# Tuning a minibinder against a Desulfobacterales restriction enzyme domain protein

An arginine projects from one of the target's helices, with two isoleucines close by, so charge and nonpolar surface sit side by side. The target is a Type I restriction enzyme R protein N-terminal domain-containing protein from Desulfobacterales, possibly just one domain of it.

Target sequence: MEDTLIDYITGKTIPNVGPEESRQTFERFLVKEKGYDKHDIRVDEPICVTFQGEAYHSTIDLVVFCKDRPVMAVRCIAGSLGSYEREILAGARLVYEFQIPFSVATNGLDALMRDVVTGKQRGKGLDALPSKEEALKVTLECPPFPNEKKEREMIIFRSYNIDKFHDECNG

Starting 74-residue binder: MKIKLPKENSSEEQEKVEEELLDMFKEGIKKAKLSVKKLLKVYKLIRKLVQEMMSNKDEKKAESYVDEIEKIIQ

Co-folded model of the target and the binder:
């Protein structure tokens, strides 16, 4: 395959499609500028949401950890950050039993970060993202996302992914 | 169906609009008994309606999204 990259975090050969170059740029930024180790970062972290009683399986591009606690869930985008900011917020609320503290949309050059519990804008730009040193100084535990609102988040997350391919789900 | 644009562009207002719109269409969606494909199309249109209400504030374009949704669920 001529159009492939070596993933910086895992060392695996992966297809160079969509926003992959943005993800590679951001992975290097996390390690080289924010002090995370490669072992702190999960690539293509599985997420499962329920839509109409059926499982929809997807991934979150990166989940960054500090001492076995998630710090931020990341969606890597090739274009406008605002288009996926809400999607990754929903992902950060749903991927684990407890909410991830921050959600990040990035194109590798810029970033938008939200506080996941409140949904509020928490930072803009790569410099606003917490370093590992900063993450070590704060409480990263978050409550579970309220069950009565989970359906909304699952609908939102699923709705961003209908456009990737022709609909292959049959109800 | 009439759509009122939100007075502020904040994350709290966006989530409120999302809940209000999902609630507004809830019974129509339920009664329409849509296929998964059509239901996803409806939810995509609701998402675009939210985005239009929060970002562009174009009532005519927002109303066109409402019209599209109503055609599918009616």
């Amino acid at each position: 395959m001529e159009d492939t990259l070596i993933d910086y975090i895992t060392g695996k050969t992966i297809p160079n499609v969509g926003p992959e170059e943005s993800r590679q740029t951001f992975e290097r930024f996390l390690v080289k500028e924010k002090g995370y180790d490669k072992h702190d970062i999960r690539v293509d972290e599985p997420i499962c949401v329920t839509f109409q009683g059926e499982a929809y399986h997807s991934t979150i591009d990166l989940v960054v950890f500090c001492k076995d606690r998630p710090v931020m869930a990341v969606r890597c985008i090739a274009g406008s950050l605002g288009s996926y900011e809400r999607e990754i917020l929903a992902g950060a609320r749903l991927v684990y039993e407890f909410q991830i503290p921050f959600s990040v949309a990035t194109n590798g050059l810029d970033a938008l970060m939200r506080d996941v519990v409140t949904g509020k804008q928490r930072g803009k730009g790569l410099d606003a993202l917490p370093s590992k040193e900063e993450a070590l100084k704060v409480t990263l535990e978050c409550p579970p996302f309220p069950n009565e609102k989970k359906e909304r988040e699952m609908i939102i997350f699923r709705s961003y992914n209908i456009d990737k391919f022709h609909d292959e789900c049959n109800g | 169906m009439k759509i009122k644009l939100p007075k502020e562009n904040s994350s709290e207002e966006q989530e409120k609009v999302e809940e209000e719109l999902l609630d507004m269409f809830k019974e129509g969606i339920k009664k329409a008994k849509l296929s998964v494909k059509k239901l996803l199309k409806v939810y995509k249109l609701i998402r675009k309606l939210v985005q239009e209400m929060m970002s562009n504030k174009d009532e005519k374009k927002a109303e066109s999204y409402v019209d599209e949704i109503e055609k599918i669920i009616q």

Binder helix 1 faces that arginine, R152, along with target R86 and R93. Helix 2 lies against target F51 and the stretch from I155 to D163. All structures here are predictions, and outcomes come from comparing modelled interfaces rather than from measurement.

## E15->Q and K44->H

Binder E15 forms salt bridges with target R93 and R152, while K44 pairs with target D163 and touches I162. Substituting both is computed to be strongly unfavorable. The model cannot place this mutant reliably; lost charge pairing at either position could be responsible.

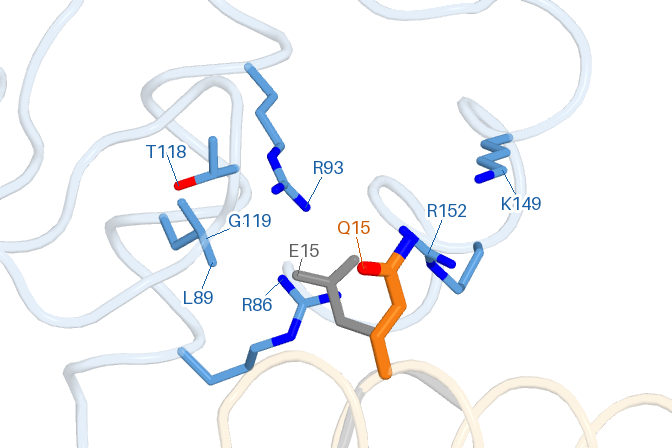
E15->Q on the earlier pose, with the old side chain gray, the new one orange, and target residues including R93 and R152 blue. These views use one predicted model apiece and draw its polar contacts as dashes; the discussion ignores those that don't recur across predictions.

## R47->A

On helix 2, R47 hydrogen-bonds to the side chain and backbone of target S159 and leans on Y160. Alanine comes out behind in the prediction. It still touches Y160, so the missing hydrogen bonds are the likely cost.

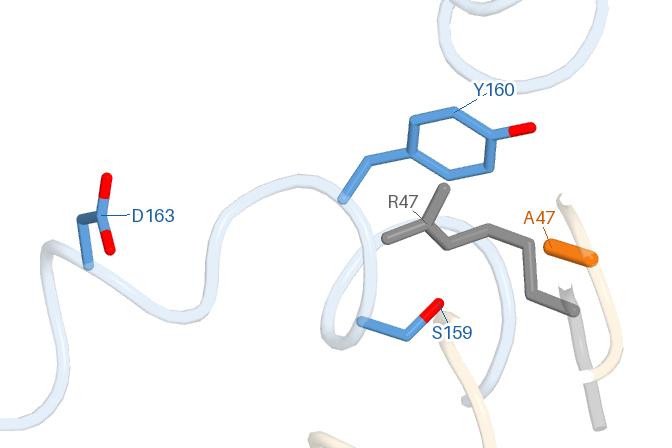
R47->A beside target S159, Y160 and D163.

## E15->L and Y43->E

This mutant replaces arginine-paired E15 along with Y43, which rests on target F51 and I155. By the model, it is far less likely to bind. No dependable pose emerges, perhaps because charge leaves a basic patch and enters a nonpolar one.

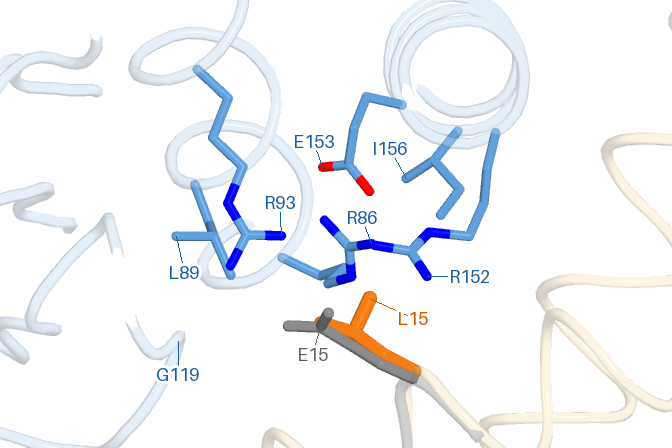
E15->L on the earlier pose, near target R86, R93 and R152.

## E18->Y

Binder E18 pairs with target R86, touches I156 and lies near acidic E153. Tyrosine is computed to be unfavorable. It reaches target S159 and Y160, but the binder shifts and loses salt bridges to R86, R93 and K120, probably outweighing the gain.

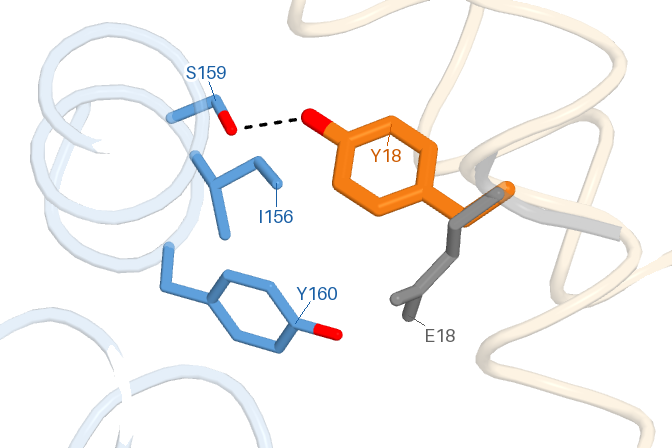
E18->Y near target I156, S159 and Y160, with the old binder laid onto the new pose.

## L22->M

From helix 1, L22 touches only target R152. Methionine comes out ahead in the prediction, making this mutant the current lead. It adds target I155 and I156, suggesting that a longer, flexible side chain covers this nonpolar surface better.

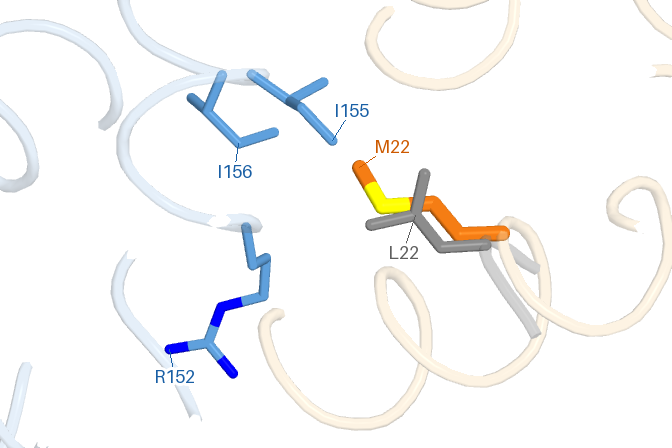
L22->M against target R152, I155 and I156.

## E15->M and R47->K

Binder E15 bridges target R93 and R152, and R47 bonds to target S159. The double mutant falls far behind in the prediction. Lysine preserves the S159 bonds, whereas methionine settles against target R86 and R114 in a shifted pose. That casts suspicion on position 15 without isolating it.

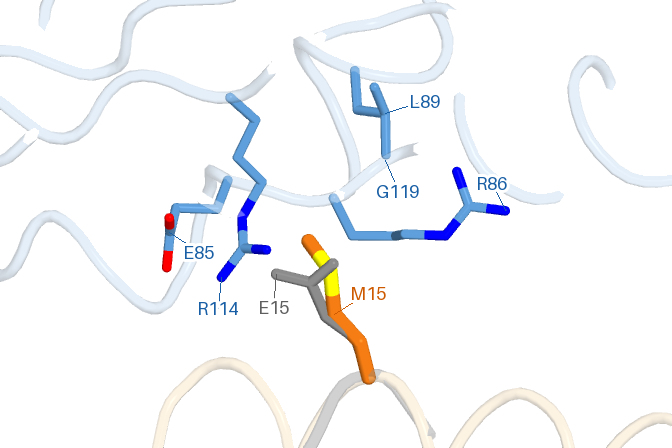
E15->M near target R86 and R114, with the old binder laid onto the new pose.

## E19->T and S55->D

In the current lead, E19 merely grazes target K149 and R152, and S55 has no regular partner. The pair is computed to be favorable, and both are carried forward. Threonine hydrogen-bonds to R152, binder R47 gains a bond to target Y160, and D55 stays unengaged. The new bonds may help, though neither substitution is tested alone.

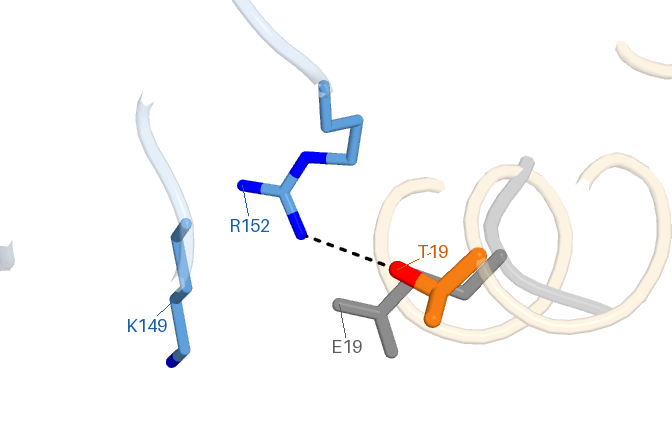
E19->T beside target K149 and R152.

## R47->M

Binder R47 now hydrogen-bonds to both target S159 and Y160. With methionine, the model finds binding less likely. It lies against target I156 and Y160, but nonpolar contact apparently cannot replace those bonds.

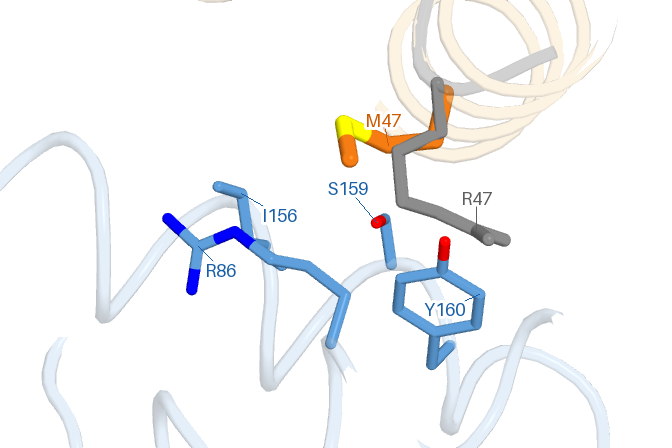
R47->M among target I156, S159 and Y160.

## E15->P and E18->I

Together, these binder glutamates engage target R86, R93 and R152. Replacing them is computed to be highly unfavorable, and no trustworthy pose results. Both charges vanish, and proline may also distort helix 1.

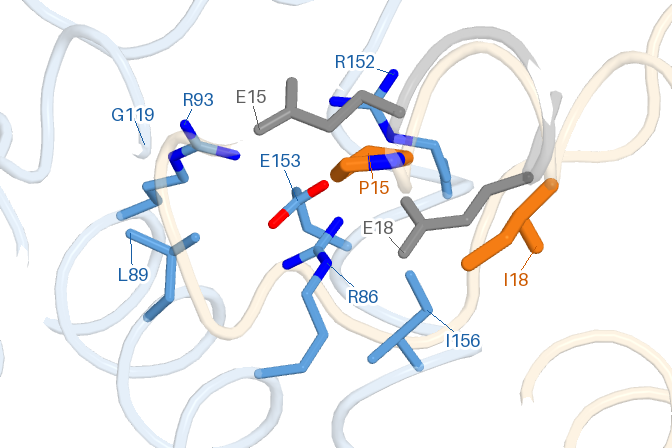
E15->P and E18->I on the earlier pose, near target R86, R93 and R152.

## L39->Q and K48->F

On helix 2, L39 contacts target F51 and Q52, while K48 makes no lasting contact. This mutant is more likely to bind, by the model, and becomes the current lead. Glutamine keeps both contacts and adds a hydrogen bond to Q52, plausibly suiting a partly polar spot. Binder F48 finds no target partner, though it could contribute indirectly.

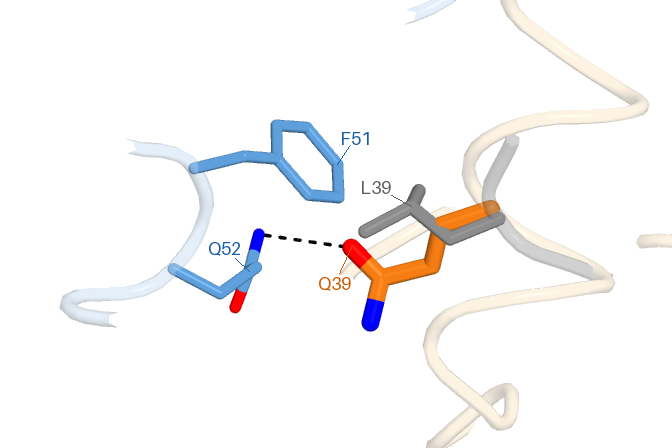
L39->Q against target F51 and Q52.

## E15->Q and Y43->L

Binder E15 still pairs with target R93 and R152, and Y43 covers target F51 and I155. The prediction puts this mutant far behind, without a reliable placement. An amide cannot form salt bridges, and leucine lacks the ring's breadth; either could matter.

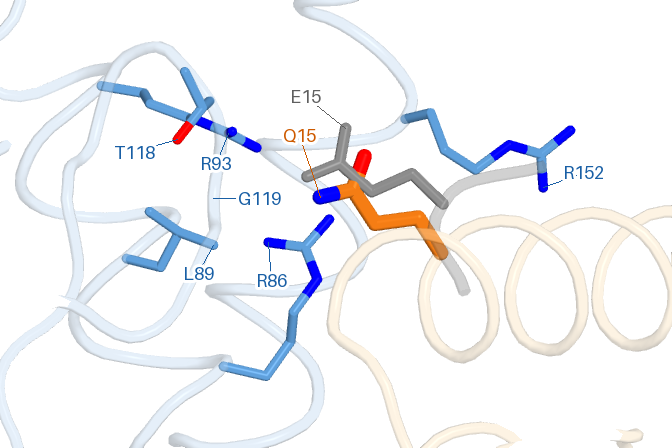
E15->Q near target R86, R93 and R152.

## K37->E and Q39->M

Binder K37 pairs with target D163 and touches F165, while Q39 bonds to target Q52. Binding becomes much less likely in the model. Methionine keeps the packing without the hydrogen bond, and glutamate only brushes the target, possibly repelled by D163. Binder E15 also loses target R152.

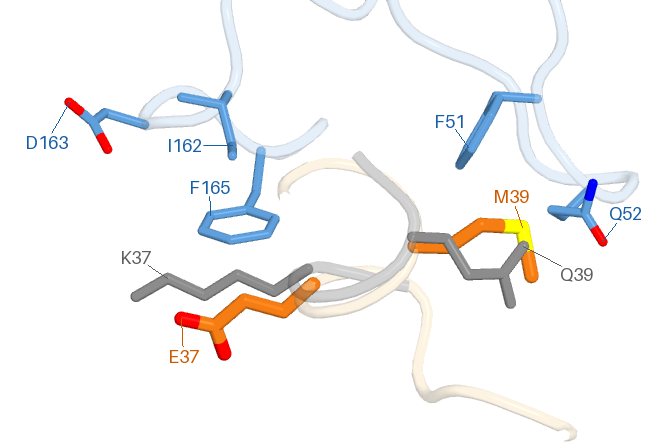
Q39->M and K37->E near target F51, Q52, D163 and F165.

## T19->E and Q51->Y

Binder T19 hydrogen-bonds to target R152, and Q51 currently has no stable partner. The computed effect is strongly unfavorable. Tyrosine reaches target G82 and S83. Binder E19 and D23 pair with R152 while E15 and E18 lose it, hinting that the acids compete for one arginine.

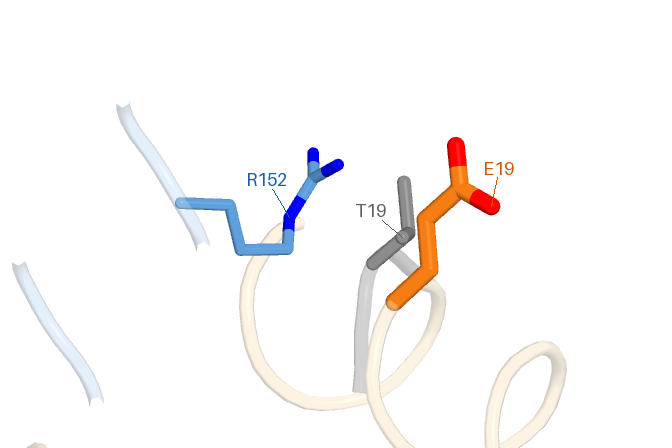
T19->E beside target R152.

## T19->E and R47->T

Here T19, bonded to target R152, changes alongside R47, bonded to target S159 and Y160. The mutant trails the current lead badly in the prediction. Glutamate scarcely reaches R152, and threonine bonds to Y160 but not S159. Thinner hydrogen bonding on both helices is a plausible cause.

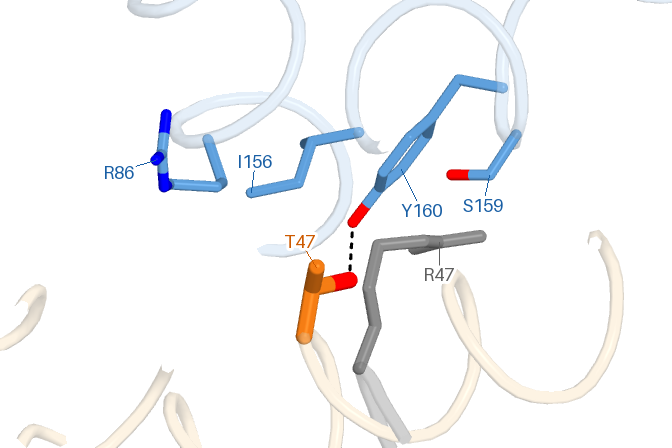
R47->T among target R86, I156, S159 and Y160.

## S11->A and L49->V

Binder S11 bonds to the backbone of target T118 and touches G119; binder L49 has no consistent contact. The prediction is essentially unchanged, and the current lead stays. Alanine rests on target G119 and K120, suggesting the serine's bond is dispensable.

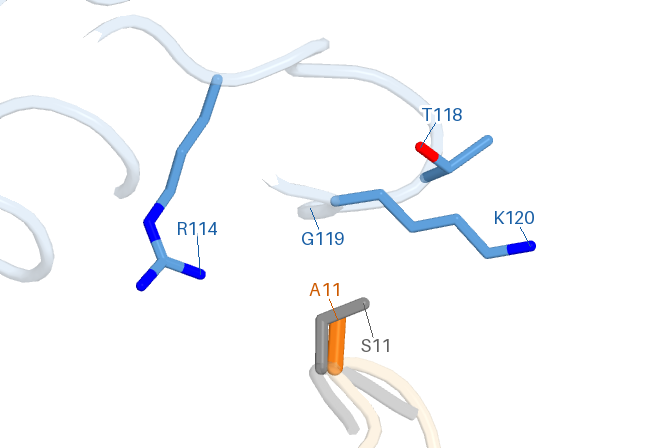
S11->A beside target T118, G119 and K120.

## E13->A and R47->T

Binder E13 makes no persistent contact, whereas R47 holds target S159 and Y160. By the model, this mutant is much less likely to bind. Threonine again keeps Y160 and loses S159, echoing the single substitutions at 47, although E13->A may share the blame.

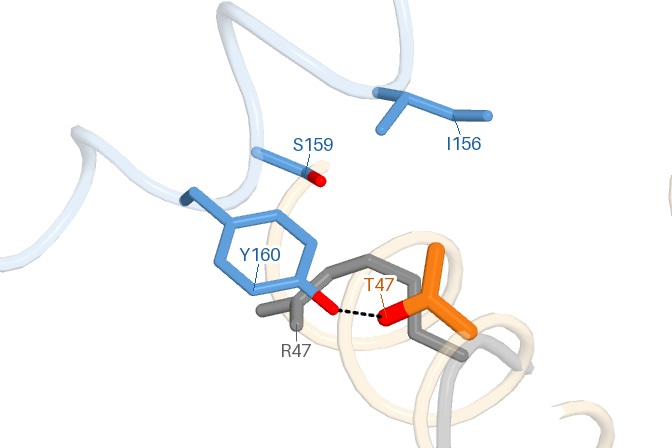
R47->T near target I156, S159 and Y160.

## E18->Q and K44->S

Binder E18 bridges target R86 and R152, and K44 lies on target I162. These substitutions are computed to be very unfavorable. Serine retains I162 and glutamine touches target I156, but binder E15 also lets go of R152. Lost salt bridges probably outweigh any relief from repulsion by target E153.

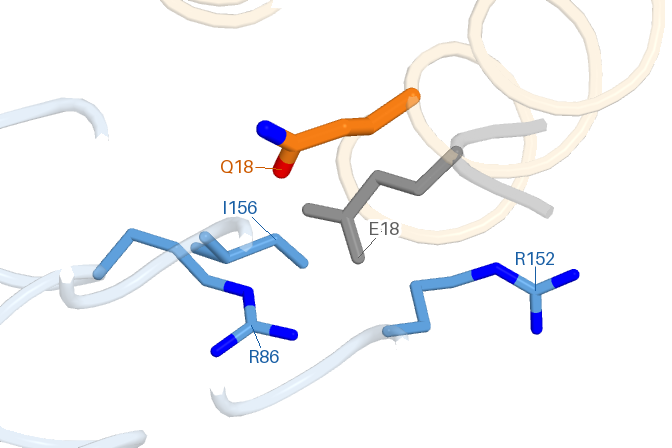
E18->Q among target R86, R152 and I156.

## Q39->L and L40->D

Binder Q39 bonds to target Q52, and L40 nestles among target F51, R158 and I162. The mutant comes out behind in the prediction. Aspartate gains a salt bridge to R158 but loses I162, and leucine gives up the Q52 bond. The new charge pair seemingly does not cover those losses.

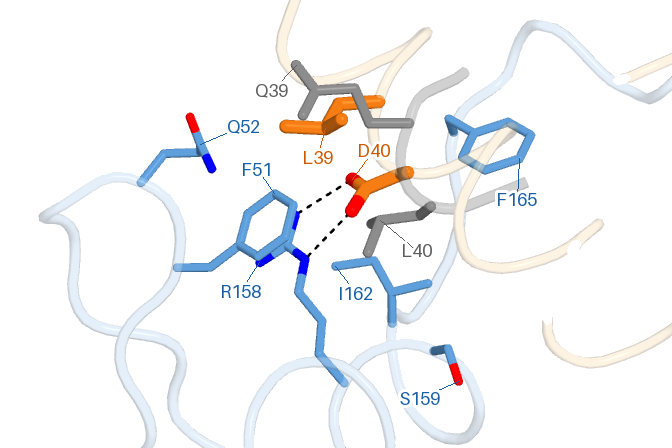
L40->D and Q39->L near target F51, Q52, R158 and I162.

## What this target wants

The best design carries L22->M, E19->T, S55->D, L39->Q and K48->F, and comes out far ahead of the start in the prediction, with a confidently modelled interface.

Final sequence: MKIKLPKENSSEEQEKVETELMDMFKEGIKKAKLSVKKQLKVYKLIRFLVQEMMDNKDEKKAESYVDEIEKIIQ

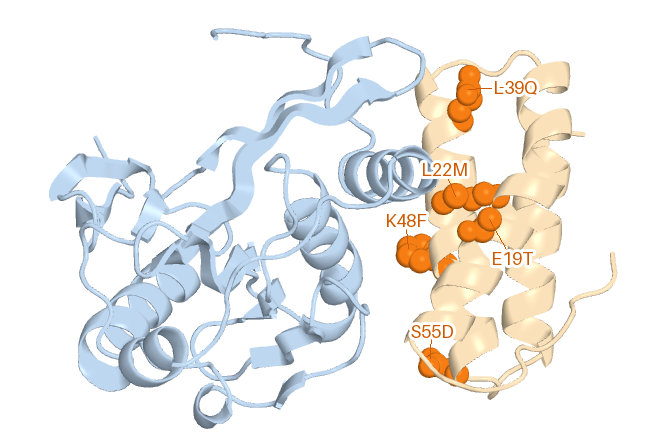
The final complex, with the target pale blue, the binder pale orange and the substituted side chains as orange spheres.

On binder helix 1, the predictions favor glutamates at 15 and 18 facing target R86, R93 and R152, although E15 is never changed alone. They favor methionine at 22, reaching target I155 and I156, and apparently a small, neutral hydrogen-bonding residue at 19. Position 11 seems tolerant of alanine.

On helix 2, they favor arginine at 47, bonding to target S159 and Y160. Paired substitutions more tentatively support lysine at 37 opposite target D163, glutamine at 39 beside target Q52, and leucine at 40 and tyrosine at 43 around target F51.

The predictions argue against neutralizing binder E15 or E18, giving up the hydrogen bonds to target S159, and placing acids beside target D163 or against the nonpolar surface around F51.